Antibody variants against a peptidase inhibitor I78 family protein

Target, a peptidase inhibitor I78 family protein (possibly one domain of it): MTNKEILLALQHLIGTRYVPTVKAYITELTGRTRVVGPLDASDRMLDPNRIRIAADDADLITAFSFA

Starting antibody Fv, with heavy (HC) and light (LC) chains each numbered sequentially: VH: QVQLVQSGAEVKKPGSSVKVSCKASGGIFRKYTISWVRQAPGQGLEWMGGIIIIIDTANYAQKFQGRVTITADESTSTAYMELSSLRSEDTAVYYCARALPKYLSFHFDYWGRGTLVTVSS VL: DIQMTQSPSTLSASVGDRVTITCRASEGISNYVAWYQQKPGKAPKLLIYKASTLQSGVPSRFSGSRSGTEFTLTISSLQPDDFATYYCQQTLTIYATFGGGTKVEIK

This is the structural model for those sequences.
């Protein structure tokens, strides 16, 4: 599965509230074991297979990226 | 044994609402999505929406946005679909169906038997 | 929305015939297609997911394939139990979309 396919499969989460169980949902859906929430600490290595979750000040999910 | 047991048939008047239940057994309820798919007489399958139980997030088909509400109760392993402002075109069999959202596939491995909702004056 | 265009809408066949049903996706969806069988008065039953993976308990005469955005369900030798309506579904997104269905009926 490609990052483009993953972005399509995750679009339904955009605009919904981030809760910590979102990481488990994304891991099950995508098979990606490295998923980083909006406030999680992470290393600075570039990882094209790591999914990053962005959220706004109201905890609404705004985007996903791969880094 | 996976089972999705739906509530019984309903006869409704135009303008009213209907709430259909879907009780799941087998597997760990919170790991699944529960979707609602309807089929009008002689017609095909139409996805209405679904709920991702572990994050408590419902998604709706645009056609039904504002008229449908999908919820789940983990304590009873039951999902609900409520359709409001009923009209005769809403006469259909309403199925619940489950998916394990895994490896980018939202296919439905088990379906309820369906609930006939008839909307007539 | 990803649209699934299914053909034919109706197909007449005899027991023993090879039956082919086609769905075309409106955009690239990789292999994320499922196929369902539905008999009158009953819920749909999953036959195939990920374009070609047989669901447990489904007879091996059912197979699925993909060519680009075109997906095919094949029944290698039609049996009496196979007279039913078949639907494809795109499964890449939670916003499920189904093909219009193919009714396979006795010739």
């Amino acid at each position: 599965m490609t990052n483009k396919e993953i972005l399509l499969a995750l679009q339904h989460l955009i605009g919904t509230r981030y809760v910590p169980t979102v990481k488990a949902y994304i891991t099950e859906l995508t098979g990606r074991t490295r998923v980083v929430g909006p406030l999680d600490a992470s290393d600075r290595m570039l990882d094209p297979n790591r999914i990053r979750i962005a959220a706004d000040d109201a905890d609404l999910i705004t985007a996903f990226s791969f880094a | 044994q996976v089972q999705l047991v739906q509530s019984g048939a309903e006869v409704k008047k135009p303008g009213s609402s209907v709430k259909v239940s879907c009780k799941a057994s087998g597997g760990i309820f919170r790991k699944y999505t529960i979707s609602w798919v309807r089929q009008a007489p002689g017609q095909g399958l139409e996805w209405m929406g679904g709920i991702i139980i572990i994050i408590d997030t419902a998604n709706y088909a645009q056609k039904f946005q504002g008229r449908v509400t999908i919820t789940a109760d983990e304590s009873t392993s039951t999902a609900y679909m409520e359709l409001s402002s009923l009209r005769s075109e809403d006469t259909a069999v309403y199925y619940c169906a489950r998916a394990l959202p895994k490896y980018l596939s939202f296919h439905f491995d088990y379906w309820g038997r369906g609930t006939l909702v008839t909307v007539s004056s | 929305d990803i649209q699934m265009t299914q053909s034919p809408s109706t197909l007449s066949a005899s027991v023993g015939d090879r039956v082919t049903i086609t769905c075309r996706a409106s955009e690239g969806i990789s292999n994320y297609v499922a196929w369902y069988q539905q008999k009158p008065g009953k819920a749909p039953k999953l036959l195939i997911y990920k374009a070609s993976t047989l669901q447990s308990g489904v007879p091996s005469r059912f197979s699925g394939s993909r060519s680009g955005t075109e997906f095919t369900l094949t029944i290698s030798s039609l049996q009496p139990d196979d007279f039913a309506t078949y639907y494809c579904q795109q499964t890449l997104t939670i916003y499920a979309t189904f093909g219009g269905g193919t009714k396979v009926e006795i010739k």

All structures and binding changes described here are computer predictions, not laboratory measurements.

1. Q: HC T57, in CDR-H2, rests against target T16. Would T57->W be predicted to mature affinity? A: No, predicted affinity erodes sharply from the starting design, our initial reference. Tryptophan reaches target H12 as well as T16, and HC K31 gains a salt bridge to target E28. However, HC N59 loses its hold on target H12, and HC I55 leaves target Y25. The large ring probably crowds its neighbours out of position.

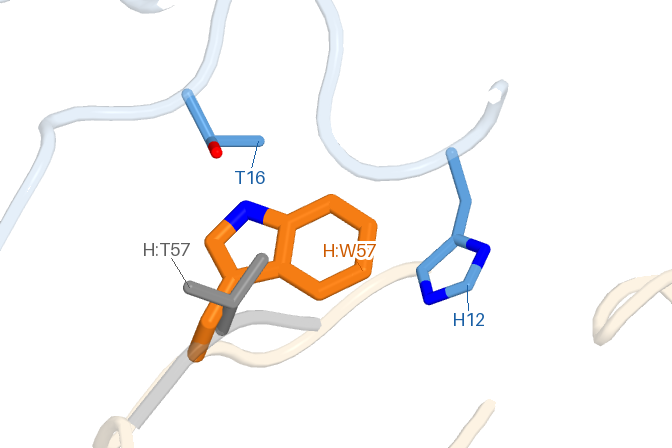
HC T57->W near target H12 and T16, with the old side chain gray, the new one orange and target residues blue. Here and below, any dashes link polar atoms that lie close in one sampled model; some don't hold up in repeat predictions, and the text doesn't count them.

2. Q: HC P101, in CDR-H3, lies against target Y25 and forms a backbone hydrogen bond with target L29. Is P101->L expected to improve, impair or maintain binding? A: It likely impairs it. Leucine keeps the Y25 contact, but the backbone bonds from HC 101 and Y103 to target L29 disappear, and HC L104 leaves target E5 and I6. Proline's rigid ring may help shape the loop.

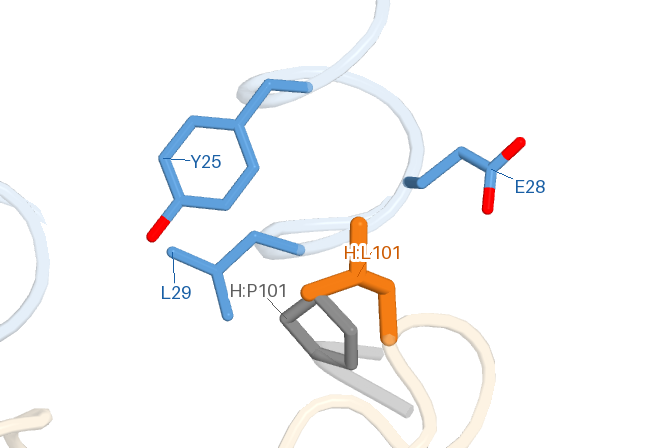
HC P101->L with target Y25, E28 and L29.

3. Q: LC I94, in CDR-L3, contacts target H12. Is the I94->S variant predicted to be a stronger binder? A: No, it is predicted to bind about as well. Small, polar serine still meets H12, which suggests that this contact does not require a large hydrophobic side chain. The reference keeps isoleucine.

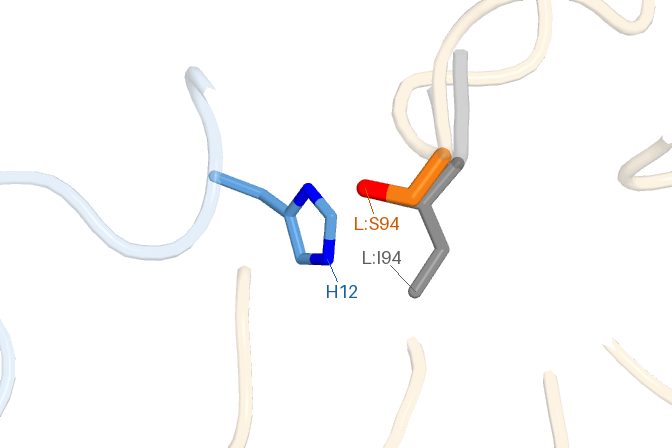
LC I94->S beside target H12.

4. Q: HC I54, in CDR-H2, touches target T21 and Y25 and hydrogen-bonds to T21 through its backbone. LC Y32, in CDR-L1, grazes target M1 and E5. Is the variant combining HC I54->T and LC Y32->F predicted to bind better than, worse than or the same as the reference? A: The same, and neither replacement is kept. Threonine stops packing against T21 but retains the backbone bond and the Y25 contact, while phenylalanine just brushes E5. The pair may be tolerated because it preserves the general shape of both side chains.

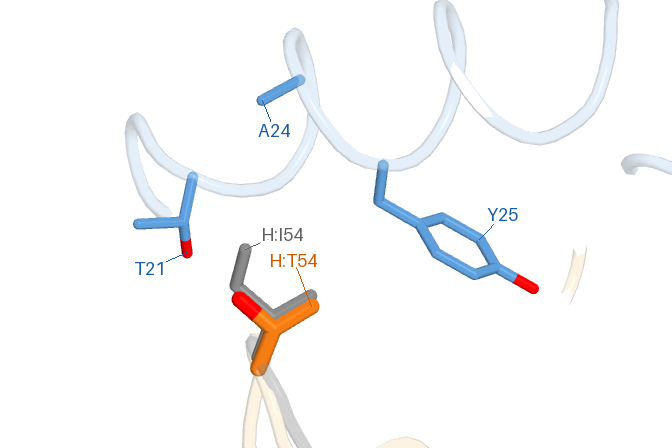
HC I54->T with target T21, A24 and Y25.

5. Q: HC K102, in CDR-H3, only skims target E28 and L29. Would K102->P count as an affinity-maturing change in the predictions? A: No, predicted affinity erodes. Proline itself just grazes E28. HC F106 gains target H12 and LC Y32 gains target M1, but HC P101 loses its contact with target Y25 and its backbone bond to L29, and HC L104 leaves target E5. Consecutive prolines may force the loop into a less suitable shape.

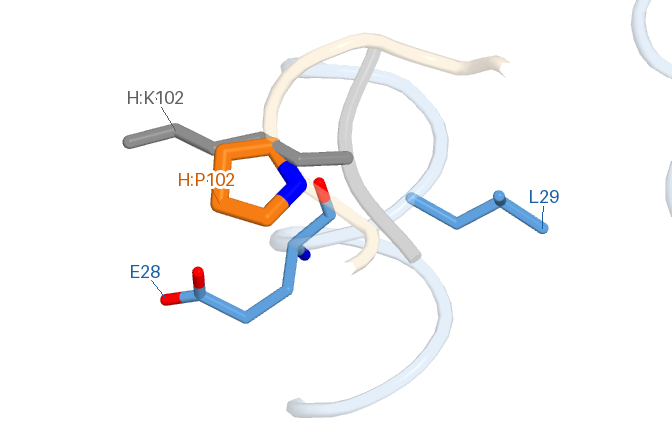
HC K102->P near target E28 and L29.

6. Q: HC T57 sits against target T16. Would you estimate that T57->P improves, impairs or maintains binding? A: It likely impairs it. Proline makes no consistent contact with the target. CDR-H3 also loses its backbone bonds to target L29, although new contacts appear, including HC P101 with target E28. Taken with the tryptophan result, this suggests that position 57 suits a modest side chain on an ordinary backbone.

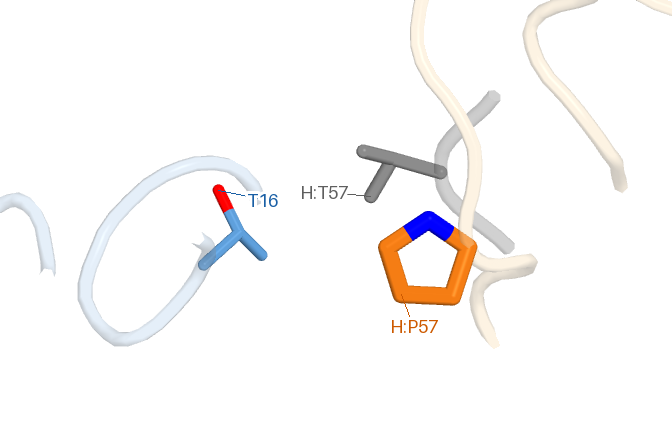
HC T57->P near target T16.

7. Q: HC F106, in CDR-H3, leans on target L29. Is F106->Y expected to make a stronger binder? A: No, the predicted binding is weaker. Tyrosine keeps the L29 contact and adds a hydrogen bond to target Y25, so the contacts alone do not explain the decline. Burying a hydroxyl beside a leucine may cost more than the new bond returns.

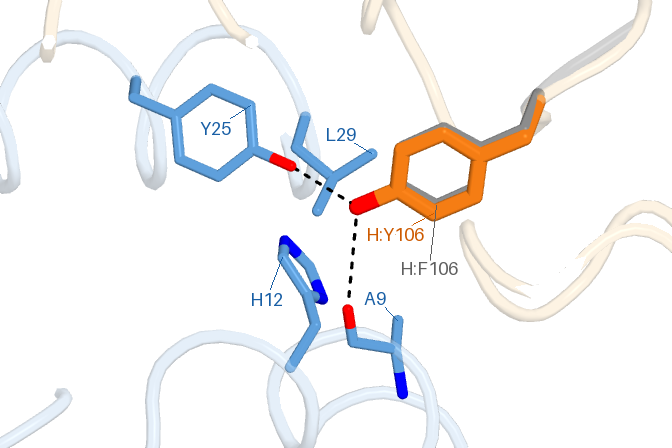
HC F106->Y with target A9, H12, Y25 and L29.

8. Q: HC P101 touches target Y25 and bonds to the backbone of target L29. Is predicted binding better, worse or the same with P101->W? A: Worse. Tryptophan spreads over target Y25, E28 and L29 and hydrogen-bonds to E28. Yet the backbone bonds to L29 are lost, HC I54 leaves Y25, and HC L104 leaves target M1. As with leucine, the extra surface does not appear to make up for removing proline.

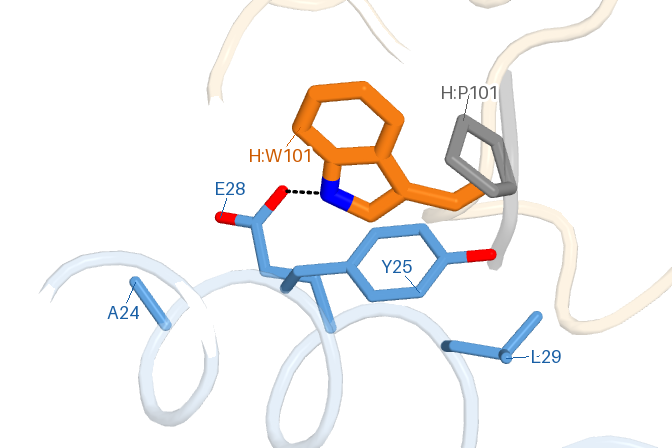
HC P101->W with target A24, Y25, E28 and L29.

9. Q: HC F106 makes a hydrophobic contact with target L29. Would F106->E be expected to mature affinity? A: No, predicted affinity falls. Glutamate makes only glancing contact with target Y25 and L29. Both replacements tried here add polarity and fare worse, which suggests that this spot prefers a nonpolar side chain.

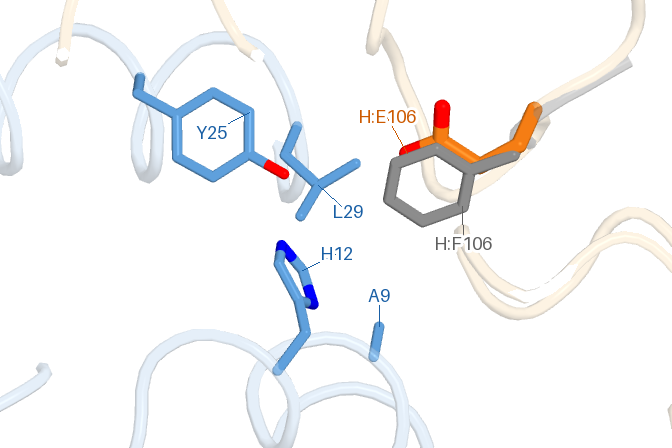
HC F106->E with target A9, H12, Y25 and L29.

10. Q: HC K102 lightly brushes target E28 and L29. Is K102->I likely to improve, impair or maintain binding? A: It likely improves it, and this variant becomes the reference. Isoleucine only grazes E28, but HC K31 gains a salt bridge to E28, HC P101 settles against E28, and HC F106 reaches target H12. CDR-H3 gives up its backbone bonds to L29, so these are evidently not essential, and HC L104 leaves target M1. The benefit is probably indirect: branched isoleucine may favor a loop shape that, unlike the one with proline at 102, keeps P101 on target Y25.

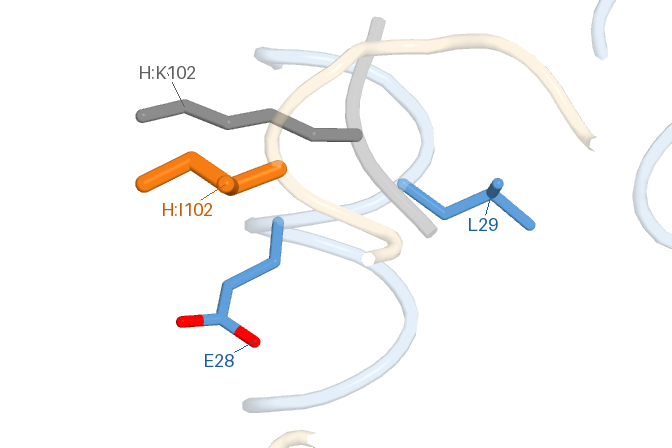
HC K102->I near target E28 and L29.

11. Q: In the reference carrying HC I102, HC P101 nestles against target Y25, E28 and L29. Is the P101->L variant predicted to bind more strongly? A: No, it is predicted to be much weaker. Leucine retains Y25 and E28 but loses L29. The salt bridge from HC K31 to E28 goes too, as does the contact between HC F106 and target H12. The loop's new arrangement seems to depend on proline.

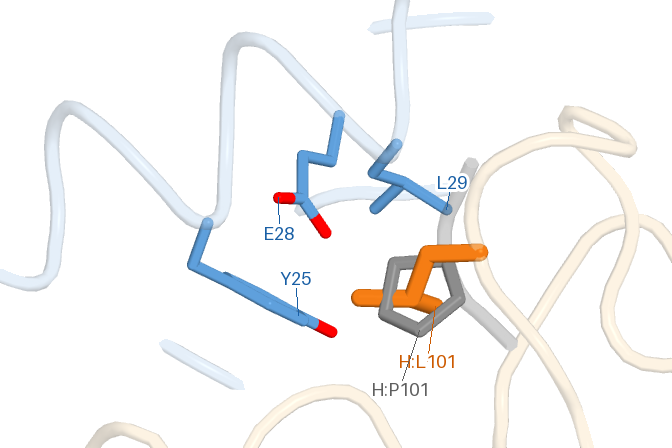
HC P101->L with target Y25, E28 and L29.

12. Q: HC P101 contacts target Y25, E28 and L29. Is P101->W predicted to be better, worse or the same for binding in this background? A: Far worse. Tryptophan touches the same residues and adds a hydrogen bond to E28, while HC K31 loses its salt bridge there. Reaching the same partners apparently cannot substitute for proline's compact, constrained shape.

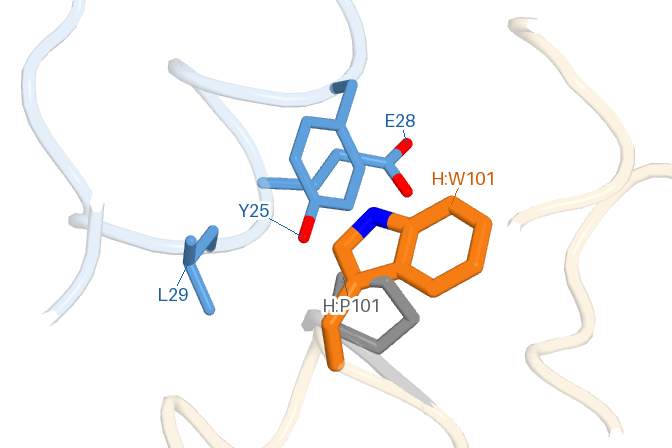
HC P101->W with target Y25, E28 and L29.

13. Q: HC P101 sits on the patch formed by target Y25, E28 and L29. Would P101->A be considered affinity-maturing in the predictions? A: No, predicted affinity erodes greatly. Alanine leaves Y25 and only skims E28 and L29. The HC K31 salt bridge is lost again, and LC L92 leaves target E5. Since smaller and larger residues both fare badly, proline probably supplies a particular backbone geometry as well as a close fit.

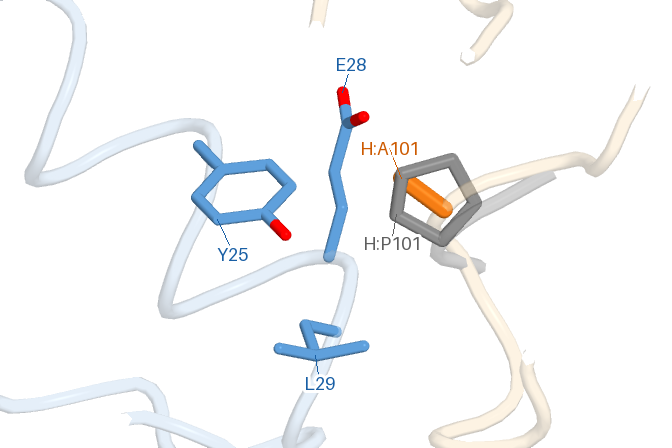
HC P101->A with target Y25, E28 and L29.

14. Q: LC S30, in CDR-L1, hydrogen-bonds to target E5. Would you estimate that S30->H improves, impairs or maintains binding? A: It likely impairs it. Histidine lies against E5 without forming the hydrogen bond. A short hydroxyl side chain seems better placed than a bulky ring to meet this carboxylate.

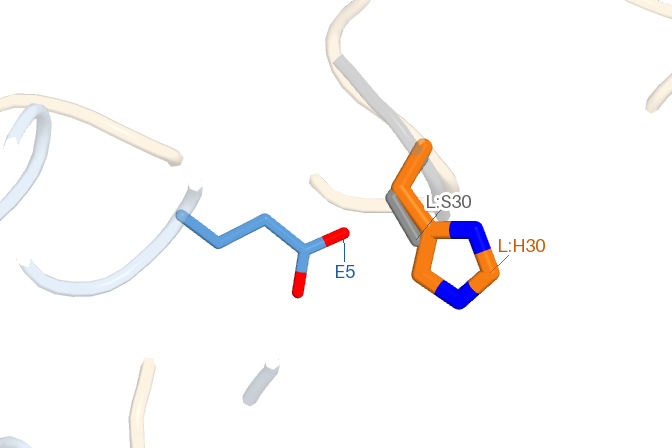
LC S30->H beside target E5.

15. Q: HC N59, in CDR-H2, rests on target H12 and hydrogen-bonds to its backbone. LC T93, in CDR-L3, touches target L8. Is the variant with HC N59->R and LC T93->A a stronger binder in the predictions? A: No, it is predicted to be far weaker. Arginine keeps the hydrogen bond but no longer packs against H12. Alanine loses L8, and LC L92 leaves target E5. Lost packing is a plausible cause, but the blame cannot be assigned to either replacement alone.

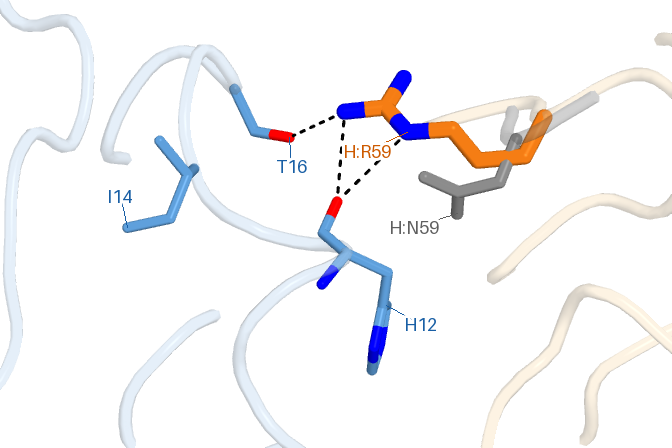
HC N59->R with target H12, I14 and T16.

16. Q: HC N59 meets target H12 through both packing and a hydrogen bond. Is N59->V predicted to bind better than, worse than or the same as the reference? A: Better, and it becomes the reference, with HC I102 carried along. Valine gives up the hydrogen bond but stays against H12. The arginine variant made the opposite trade, so compact nonpolar contact with the histidine may matter more here than the bond does.

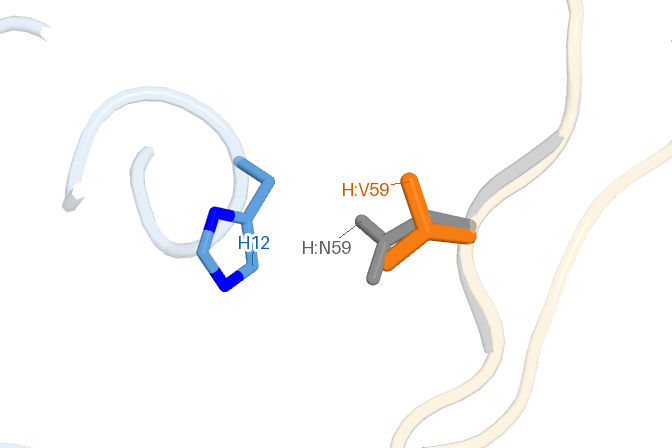
HC N59->V beside target H12.

17. Q: HC L104, in CDR-H3, contacts target L29 and T30, and LC Y95, in CDR-L3, contacts target H12. Would HC L104->R together with LC Y95->L be predicted to mature affinity? A: Yes, predicted affinity rises, and both replacements enter the reference. Arginine touches L29 but not T30, and the new LC leucine has no lasting target contact. HC P101 also leaves target E28, and HC F106 leaves H12. These losses do not explain the gain, and neither replacement can be credited separately.

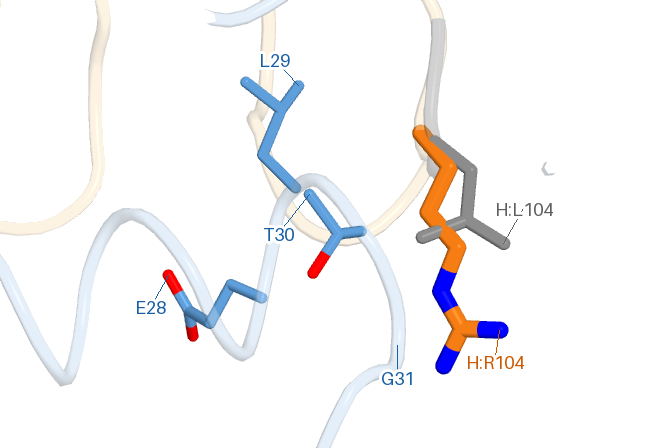
HC L104->R with target E28, L29, T30 and G31.

The best design overall carries HC N59->V, K102->I and L104->R, plus LC Y95->L. It is predicted to bind far better than the starting design, and its interface is modelled with confidence.

Final sequence: VH: QVQLVQSGAEVKKPGSSVKVSCKASGGIFRKYTISWVRQAPGQGLEWMGGIIIIIDTAVYAQKFQGRVTITADESTSTAYMELSSLRSEDTAVYYCARALPIYRSFHFDYWGRGTLVTVSS VL: DIQMTQSPSTLSASVGDRVTITCRASEGISNYVAWYQQKPGKAPKLLIYKASTLQSGVPSRFSGSRSGTEFTLTISSLQPDDFATYYCQQTLTILATFGGGTKVEIK

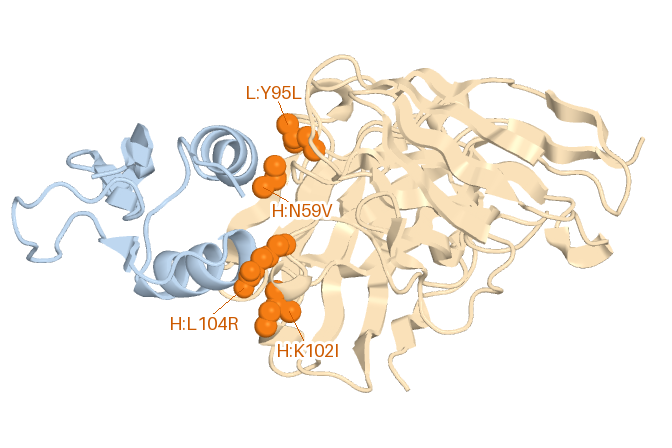
The whole final complex, with the target pale blue, the binder pale orange and side chains that differ from the start shown as orange spheres.

What does this target want from a binder? The predictions favor compact, largely nonpolar side chains against its helices. At target Y25 and L29, they favor proline at HC 101, where every alternative fares worse, and phenylalanine at HC 106. Isoleucine is favored at HC 102, next to target E28, which also forms a salt bridge with HC K31 in the final design. HC I52, I54 and I55 cover the patch around target V19, T21, V22 and Y25, although I52 and I55 are never varied.

Around target H12 and T16, the predictions favor valine at HC 59 and threonine at HC 57, while LC 94 accepts isoleucine or serine. LC L92 and T93 cover target L8, and serine is preferred to histidine at LC 30, near target E5. HC R104 and LC L95 are supported only as a pair.

The predictions argue against tryptophan or proline at HC 57, proline at HC 102, polar groups at HC 106, and HC R59 combined with LC A93. They also caution against judging a replacement by its hydrogen bonds: several variants add one and decline in predicted binding, whereas HC K102->I and N59->V give up such bonds and improve.